The surface this antibody Fv covers on bacterial tRNA-specific adenosine deaminase consists of a helix near the end of the chain, the short tail after it, and a neighbouring loop. The helix mixes hydrophobic and charged side chains, the tail carries arginines, and the loop presents a lysine.

The target sequence is: MRRALELAARAADDGDVPVGAVVLDPAGVVIGEGRNLREVEGDPTAHAEVVALREAARHTGSWRLEGCTLVVTLEPCPMCAGAAMLARISRIVLGAWDPKLGATGSVWDVVRDRRATHRIEVVGGVLQREASRQLLDFFGERR

The starting design is: VH: EVQLVESGGGLIQPGGSLRLSCAASGFTISDYEMSWVRQAPGKGLEWVSVIDTGGRIYYADSVKGRFTISRDNSKNTLYLQMSSLRAEDTAVYYCARLNYVLMIYWGQGTMVTVSS VL: DIQMTQSPFTLSASVGDRVTITCRASQSIDIFLNWYQQKPGKAPKLLIYAVDSLKSGVPSRFSGSESGTDFTLTISSLQPEDFATYYCQQGYAFPFTFGQGTKVEIK

Predicted starting complex, target first:
């Protein structure tokens, strides 16, 4: 989680919403990193989770990330939850829950729905106060 | 400059209906969550309702079933349709724009008085 | 619903006094605790967000702190412009809820 928080801080420095993510292999090694790049790259899909998943897939040489853990500072939205599910991620560890767009338990639960093609374990609240503070500090001074 | 201007307040009898408007300028209303907060004369603040960017709506229990929040994106305007008004609905009504979960920008308020 | 219990309801103080206002949440609200200042006839103004983060333009004599579900707004040396009503508010869950308010008056 602390590496994901560092990546989130870099996104904030660039004017993007501070979300950071890493993908861990089954041995706990970081194989993909991502931060929110929506504003910097002008890409509506460049969320931290998608960036990290793509890098992890390039690292392994496979679209399948079975046994891997996605660690993210903010609960995935429906797009990112779907991306994690299609990548066959085994576990998501998240910092702050997202009551607005959270798709792993808050608003929806896309990854544990009985109709999902792949189910993912979700662990929330990891360093939640630090993750929440990053978001609040970012939005507290924005127009 | 972000500005919010409420209008449509006035005197109404119990059981009556009234629509409040909040005209937004300096930003696109559909890009932000928008909220109504009220304050009875000499009393504290009470959150009333919010509409999110996707159109999901939440109400305080005290107004649920009687009030409807909505927006017209072509007019950049937030609305609060109030019906079955009661004396306890007498208040200044503020609209507010949220940044994330923070109510930073507020209008000046419009007064609604519900009296026989 | 999360109840916010604010005390005192009214506080009389002199210019230069240290003023403390407390707010208790009925359950954990993480750091989603805000403080507002409201002057008569005006809309509320956000002073402090995230327990202790001062909104830009807010004087450094204002500070916030927490202990569990207890939250404190402190004005270290009260100024004439600080006579107002203060509200705590939780932004953790809908419905958002406010404390009852604390009116700070001239002694």
């Amino acid at each position: 989680m602390r590496r994901a928080l560092e990546l989130a801080a870099r996104a904030a420095d660039d004017g993007d919403v501070p979300v950071g993510a890493v993908v861990l292999d089954p041995a706990g090694v970081v194989i993909g990193e991502g931060r929110n790049l929506r504003e910097v790259e002008g890409d509506p899909t460049a969320h931290a989770e998608v960036v990290a998943l793509r890098e992890a897939a390039r690292h392994t040489g496979s679209w399948r990330l079975e046994g891997c853990t996605l660690v993210v500072t903010l609960e995935p939205c429906p797009m990112c939850a779907g991306a994690a599910m299609l990548a066959r991620i085994s576990r998501i560890v998240l910092g702050a829950w997202d009551p607005k767009l959270g798709a792993t338990g808050s608003v929806w639960d896309v990854v544990r729905d009985r109709r999902a093609t792949h189910r993912i374990e979700v662990v929330g609240g990891v360093l939640q106060r630090e993750a929440s503070r990053q978001l609040l500090d970012f939005f507290g001074e924005r127009r | 400059e972000v500005q919010l201007v409420e209008s449509g307040g006035g005197l109404i009898q119990p059981g009556g209906s009234l629509r409040l408007s909040c005209a937004a300028s300096g930003f696109t209303i559909s890009d932000y969550e928008m909220s109504w907060v009220r304050q009875a004369p000499g009393k504290g603040l009470e959150w009333v309702s919010v509409i999110d960017t996707g159109g999901r709506i939440y109400y305080a229990d005290s107004v649920k079933g009687r009030f409807t929040i909505s927006r017209d994106n072509s007019k950049n305007t937030l609305y609060l349709q109030m019906s079955s008004l009661r004396a306890e609905d007498t208040a200044v009504y503020y609209c507010a724009r949220l940044n994330y979960v923070l109510m930073i920008y507020w209008g000046q308020g419009t007064m609604v008085t519900v009296s026989s | 619903d999360i109840q916010m219990t604010q005390s005192p309801f009214t506080l009389s103080a002199s210019v230069g006094d240290r003023v403390t206002i407390t707010c208790r949440a009925s359950q954990s609200i993480d750091i989603f605790l805000n403080w507002y200042q409201q002057k008569p006839g005006k809309a509320p103004k956000l002073l402090i967000y995230a327990v202790d983060s001062l909104k830009s333009g807010v004087p450094s004599r204002f500070s916030g702190s927490e202990s569990g579900t207890d939250f404190t707004l402190t004005i270290s040396s009260l100024q004439p412009e600080d006579f107002a009503t203060y509200y705590c508010q939780q932004g953790y869950a809908f419905p958002f809820t406010f404390g009852q308010g604390t009116k700070v008056e001239i002694k």

Numbering runs sequentially along each chain rather than by an antibody scheme. Binder residues are marked VH or VL, and all others belong to the target. Nothing here is measured in a laboratory: every structure and every outcome is a computed prediction.

At the start, VH CDR-H3 lies over Leu135, Leu136, Phe139 and Gly140, while VH Glu33 and VH Arg56 meet Lys100 in the loop. VL follows the helix from Gln128 to Glu141.

Would dropping a variant with VH L102R, VH Y105W and VL F32L mean missing a better binder? No, predicted binding falls steeply. VH Leu102 and VL Phe32 both rest on Leu136, and VH Tyr105 on Arg143. The variant yields no reliable complex, so its contacts are unknown. A charge beside Leu136 is a plausible liability, but the three mutations cannot be separated.

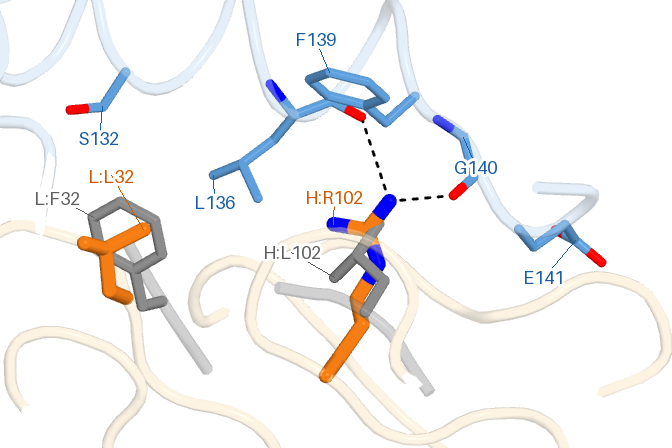
VH L102R and VL F32L near Ser132, Leu136 and Phe139, with old side chains gray, new ones orange and target residues blue. Throughout, dashed lines are the polar contacts of just the one model drawn; some don't hold up in repeat predictions, and the text doesn't count them.

If VH L102M and VH I104L were adopted, would they be worth keeping? Not especially; predicted binding barely changes, and the starting design stays. VH Met102 trades Leu136 for Phe139 and Gly140, while VH Leu104 leaves Gly140 and only grazes Arg142. VL Tyr49 and VL Ser56 lose their hydrogen bonds to Glu141. This patch seems to allow some reshuffling of aliphatic side chains.

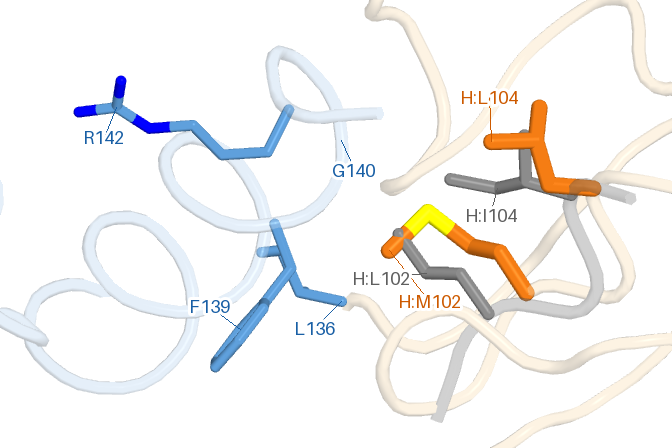
VH L102M and VH I104L beside Leu136, Phe139, Gly140 and Arg142.

True or false: with VL D30Y and VL Y49R, the design is predicted to bind less well than the best design so far. True, and by a wide margin. VL Asp30 normally forms a salt bridge with Arg129 and hydrogen bonds with Gln128 and Ser132, while VL Tyr49 covers Leu136 and Gly140. The model cannot place the variant with confidence. Losing the acid or putting a charge against leucine could each be responsible.

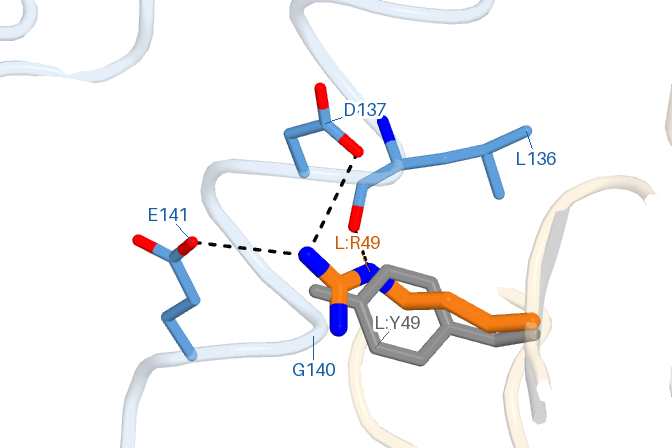
VL Y49R with Leu136, Asp137, Gly140 and Glu141.

What happens to binding in the variant with VL G91N and VL F96W? It likely stays put, so neither is carried forward. These CDR-L3 positions make no consistent target contact before or after. Elsewhere, VL Tyr49 gains packing on Asp137, while the hydrogen bonds from VH Tyr100 to Lys100 and VL Asp30 to Ser132 disappear. The added bulk apparently finds nothing on the target to grip.

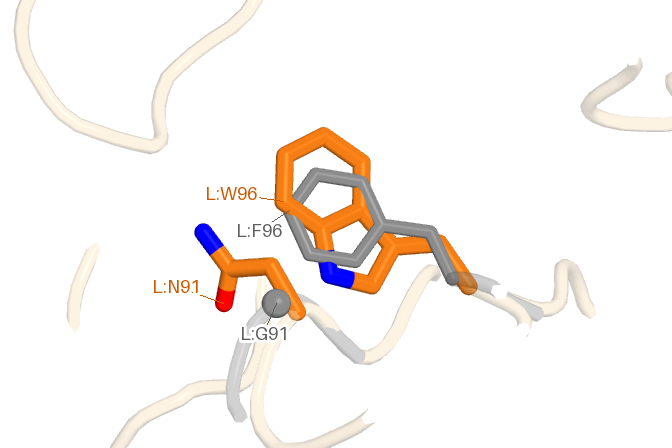
VL G91N and VL F96W, with no target residue close enough to draw.

Which direction does predicted binding move with VH R56K, VH Y100I and VL Y49T? Sharply downward, with no dependable pose left to inspect. VH Arg56 had hydrogen-bonded to the Lys100 backbone, VH Tyr100 had covered Leu135, Leu136 and Phe139, and VL Tyr49 had lain on Leu136 and Gly140. Replacing both rings with short, branched side chains probably leaves much of the hydrophobic face uncovered.

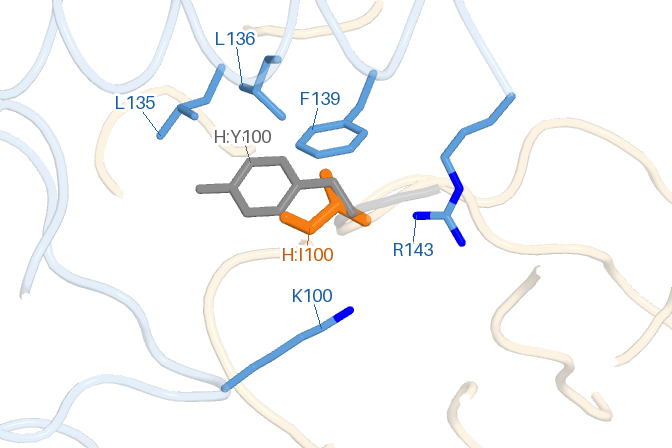
VH Y100I near Lys100, Leu135, Leu136 and Phe139.

Do VL Y49W and VL D52N bring about stronger predicted binding? Yes, and this variant becomes the best design so far. VL Trp49, a framework residue, spans Leu136, Asp137, Gly140 and Glu141, and hydrogen-bonds to Asp137 where the tyrosine bonded to Glu141. VL Asn52 holds Arg133 by a hydrogen bond in place of a salt bridge, and VL Ser56 loses its hydrogen bond to Glu141. The broader indole ring is an attractive explanation, although neither mutation is tested alone.

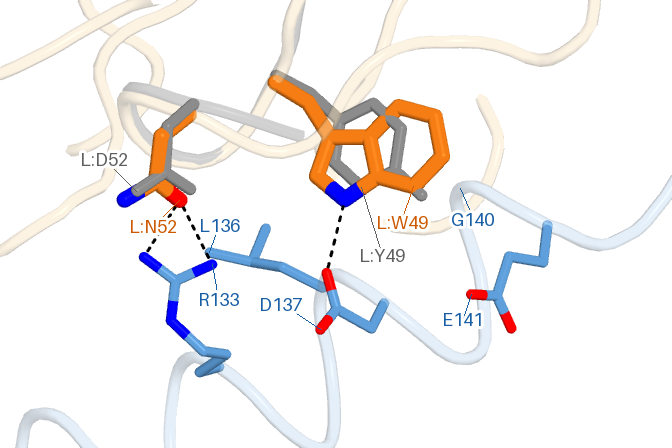
VL Y49W and VL D52N along Arg133, Leu136, Asp137 and Glu141.

Would passing over VH R97L, VL D30L and VL W49H cost us a better binder? No, predicted binding drops far below the best design so far, and the complex becomes uncertain. Leucine can reproduce neither the hydrogen bond from VH Arg97 to the Arg143 backbone nor the salt bridge from VL Asp30 to Arg129. Histidine also offers Leu136 a smaller, more polar ring. Any of these losses could contribute.

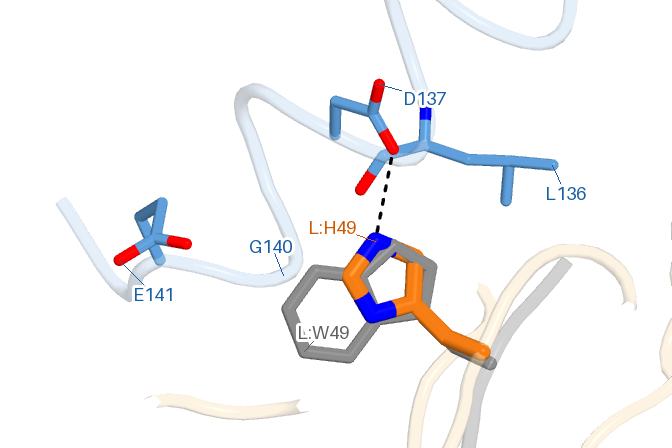
VL W49H facing Leu136, Asp137, Gly140 and Glu141.

Would VH I104H and VL F32N be worth adopting? No, predicted binding declines. VH His104 keeps the packing on Gly140 and adds hydrogen bonds to the backbone of Phe139 and Gly140. However, VL Asn32 scarcely reaches Leu136, where the phenylalanine covered both it and Ser132. VH Tyr100 also slips off Leu135, VH Leu102 leaves Leu136, and VL Asp30 loses its bond to Gln128. The new hydrogen bonds seem not to repay the lost hydrophobic packing.

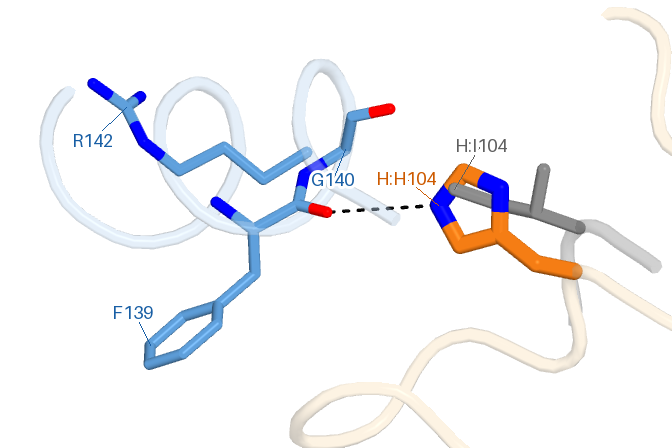
VH I104H beside Phe139, Gly140 and Arg142.

True or false: VH N99L, VH Y100N and VL N52D leave the design with weaker predicted binding. True, much weaker, and no credible pose emerges. VL N52D merely restores the starting residue, so suspicion falls on CDR-H3. There, VH Asn99 hydrogen-bonds to the backbone of Phe139 and Arg142, and VH Tyr100 covers hydrophobic side chains. The mutations invert that arrangement, putting a nonpolar group by the backbone and an amide by the leucines.

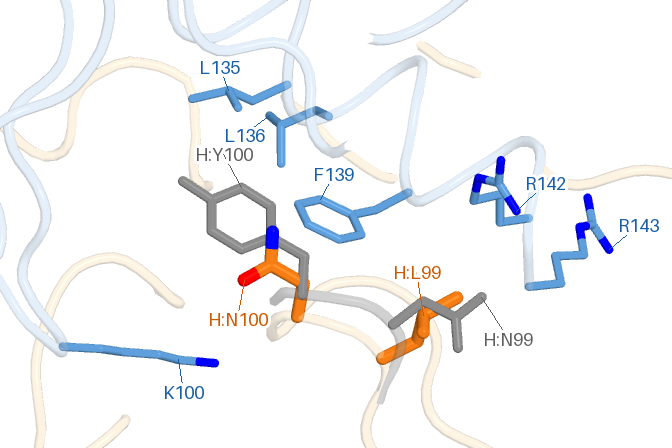
VH Y100N and VH N99L near Leu135, Leu136, Phe139 and Arg142.

What becomes of binding with VH R56D, VH Y105T and VL A50S? It likely goes down a long way. Aspartate cannot donate the hydrogen bond that VH Arg56 gives the Lys100 backbone, threonine has less reach toward Arg143 than VH Tyr105, and serine adds polarity where VL Ala50 touches Leu136. These are only possible causes, since the variant's placement is too uncertain to read.

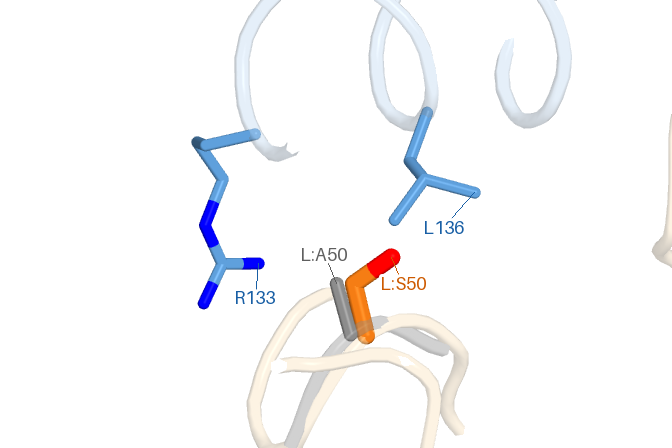
VL A50S next to Arg133 and Leu136.

Which way do VH R97Y, VH L102F and VL S53K move predicted binding? Far downward, again without a trustworthy complex. In the best design so far, VH Arg97 bonds to the Arg143 backbone, VH Leu102 touches Leu136, and VL Ser53 hydrogen-bonds to Arg133 and Asp137. Lysine might be repelled by Arg133, or the two new rings might crowd the base and middle of CDR-H3.

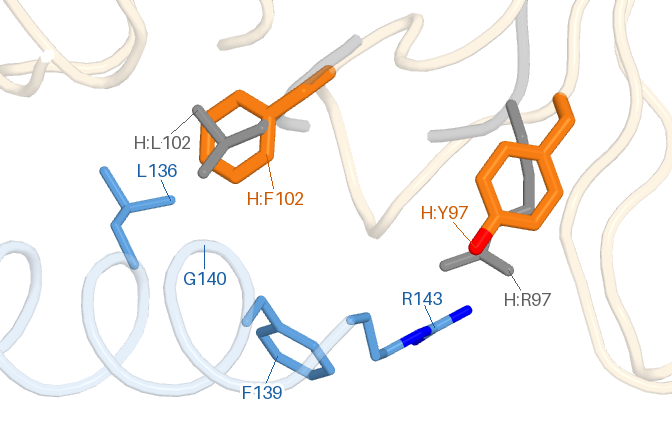
VH L102F and VH R97Y with Leu136, Phe139, Gly140 and Arg143.

Does the pair VH R56Q and VL F32L strengthen predicted binding? No, it weakens it. VH Gln56 has no lasting target contact, whereas the arginine both packed on Lys100 and bonded to its backbone. VL Leu32 keeps Leu136 but gives up Ser132. VH Tyr100 also loses Leu135, and VL Asp30 its salt bridge to Arg129. Both replacements may simply be too small to span their gaps.

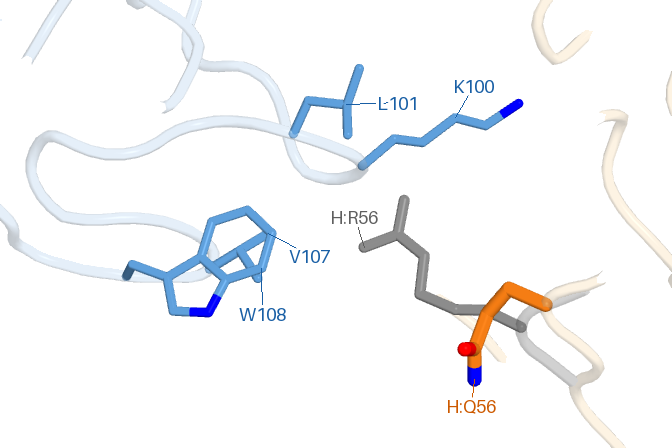
VH R56Q near Lys100, Leu101, Val107 and Trp108.

Would leaving out VH Y32H, VH I104T and VL I31L mean overlooking a better binder? No, predicted binding declines. VH His32 loses the tyrosine's faint touch on Arg143, and VH Thr104 no longer reaches Gly140. VL Leu31 shifts toward Arg129, keeping Arg133 but abandoning Ser132 and Leu136. VH Leu102 leaves Leu136 too, and VL Asp30 loses its bond to Gln128. Side-chain shape seems to matter here, since even an isomer packs differently.

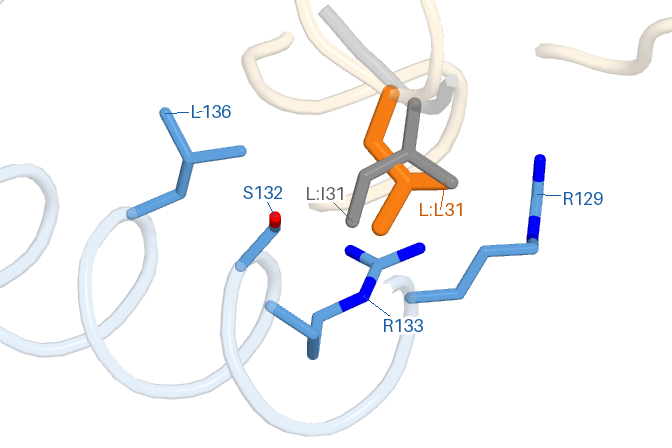
VL I31L against Arg129, Ser132, Arg133 and Leu136.

If VH E33D, VL F32Y and VL F94Y were adopted, would they earn their place? Yes, predicted binding improves, and all three join the best design so far. VH Asp33 keeps the salt bridge to Lys100 but loses the packing against it. VL Tyr32 covers Ser132 and Leu136 as phenylalanine did, and VL position 94 has no stable contact before or after. These conservative changes preserve charge and aromaticity, but the contacts do not explain the gain.

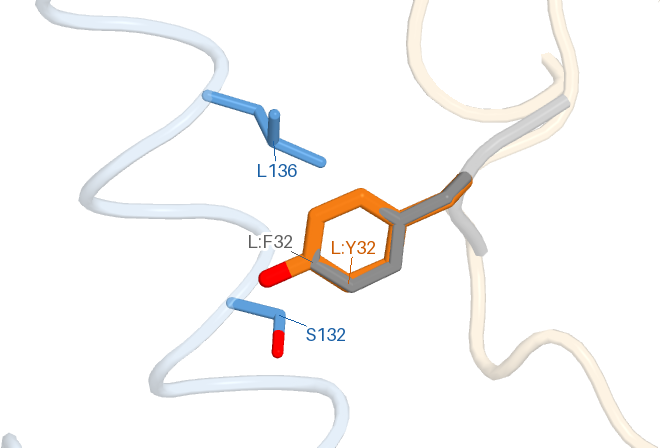
VL F32Y beside Ser132 and Leu136.

True or false: VH D52F, VH Y100W and VH L102I lower predicted binding. False; it rises, and this variant takes over as the best design so far. VH Trp100 keeps the tyrosine's contacts with Lys100, Leu136 and Phe139, adds Leu74, Asp98, Pro99 and Leu135, and hydrogen-bonds to Asp98. VH Phe52 packs on Lys100, which the aspartate did not engage, and VH Ile102 touches Phe139 as well as Leu136.

Nearby, VH Tyr32 gains a bond to the Arg143 backbone, VH Asp33 packs on Lys100 and VH Arg56 reaches Trp108, although VL Asp30 loses its bond to Gln128. Filling the space between helix and loop with an indole plausibly helps most, but the three mutations share the credit.

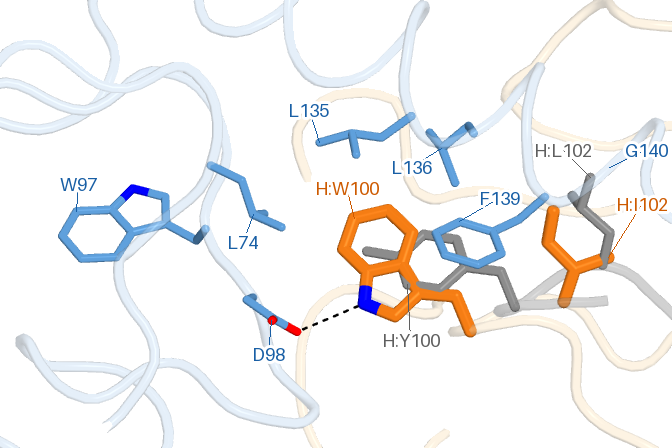
VH Y100W and VH L102I among Leu74, Asp98, Leu135, Leu136 and Phe139.

What happens to binding with VH I104Y, VL N52T and VL Y94F? It likely goes down, so none is kept. VH Tyr104 still packs on Gly140 and adds a hydrogen bond to its backbone. VL Thr52 retains the bond to Arg133, and VL Phe94 touches Pro99, as VL Tyr94 by now does. The only lost contact is the bond from VH Tyr32 to the Arg143 backbone. The larger ring may disturb the tail, though that is a tentative reading.

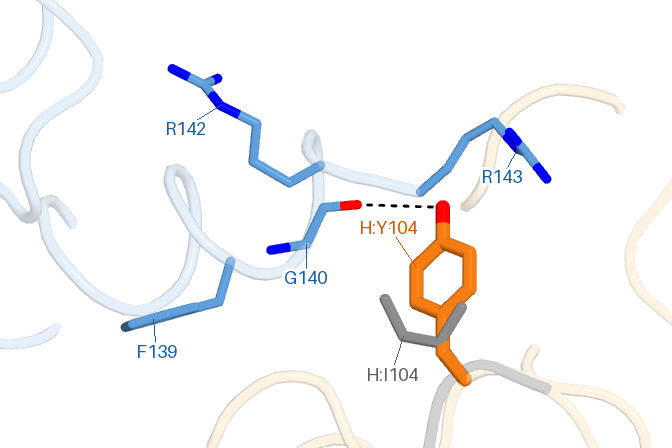
VH I104Y by Phe139, Gly140, Arg142 and Arg143.

The best design overall therefore carries VH E33D, D52F, Y100W and L102I, together with VL F32Y, Y49W, D52N and F94Y. It is predicted to bind far better than the start, with a confidently modelled interface.

Its sequence is: VH: EVQLVESGGGLIQPGGSLRLSCAASGFTISDYDMSWVRQAPGKGLEWVSVIFTGGRIYYADSVKGRFTISRDNSKNTLYLQMSSLRAEDTAVYYCARLNWVIMIYWGQGTMVTVSS VL: DIQMTQSPFTLSASVGDRVTITCRASQSIDIYLNWYQQKPGKAPKLLIWAVNSLKSGVPSRFSGSESGTDFTLTISSLQPEDFATYYCQQGYAYPFTFGQGTKVEIK

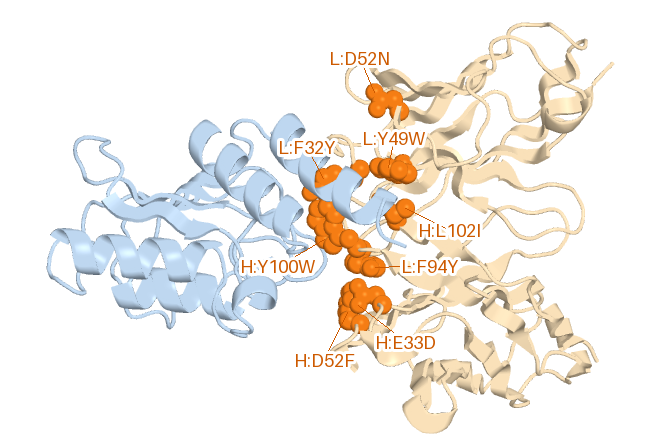
The whole final complex, with the target pale blue, the binder pale orange and side chains that differ from the start as orange spheres.

What does this target want from a binder? Above all, the predictions favor hydrophobic cover around Leu136 and Phe139. Tryptophan at VH 100 bridges helix and loop, tryptophan at VL 49 lies along the helix, and both add a hydrogen bond to an aspartate. Around them belong an aromatic ring at VL 32, isoleucine at VL 31, alanine at VL 50, and aliphatic side chains at VH 102 and VH 104.

At the rim, they favor matched polar partners. Lys100 takes an acid at VH 33, a ring at VH 52 and a backbone hydrogen bond from VH Arg56. VH Tyr32, VH Arg97 and VH Asn99 hold the backbone at the target's end. VL Asp30, VL Glu66, VL Asn52 and VL Ser53 serve the polar stretch from Gln128 to Asp137.

The predictions argue against shrinking the central rings, placing charged or polar groups against Leu136, and replacing VH Arg56, VH Arg97 or VL Asp30. Extra backbone hydrogen bonds from VH 104 do not by themselves signal a better design. Because every variant combines mutations, these preferences are inferences from patterns rather than isolated effects.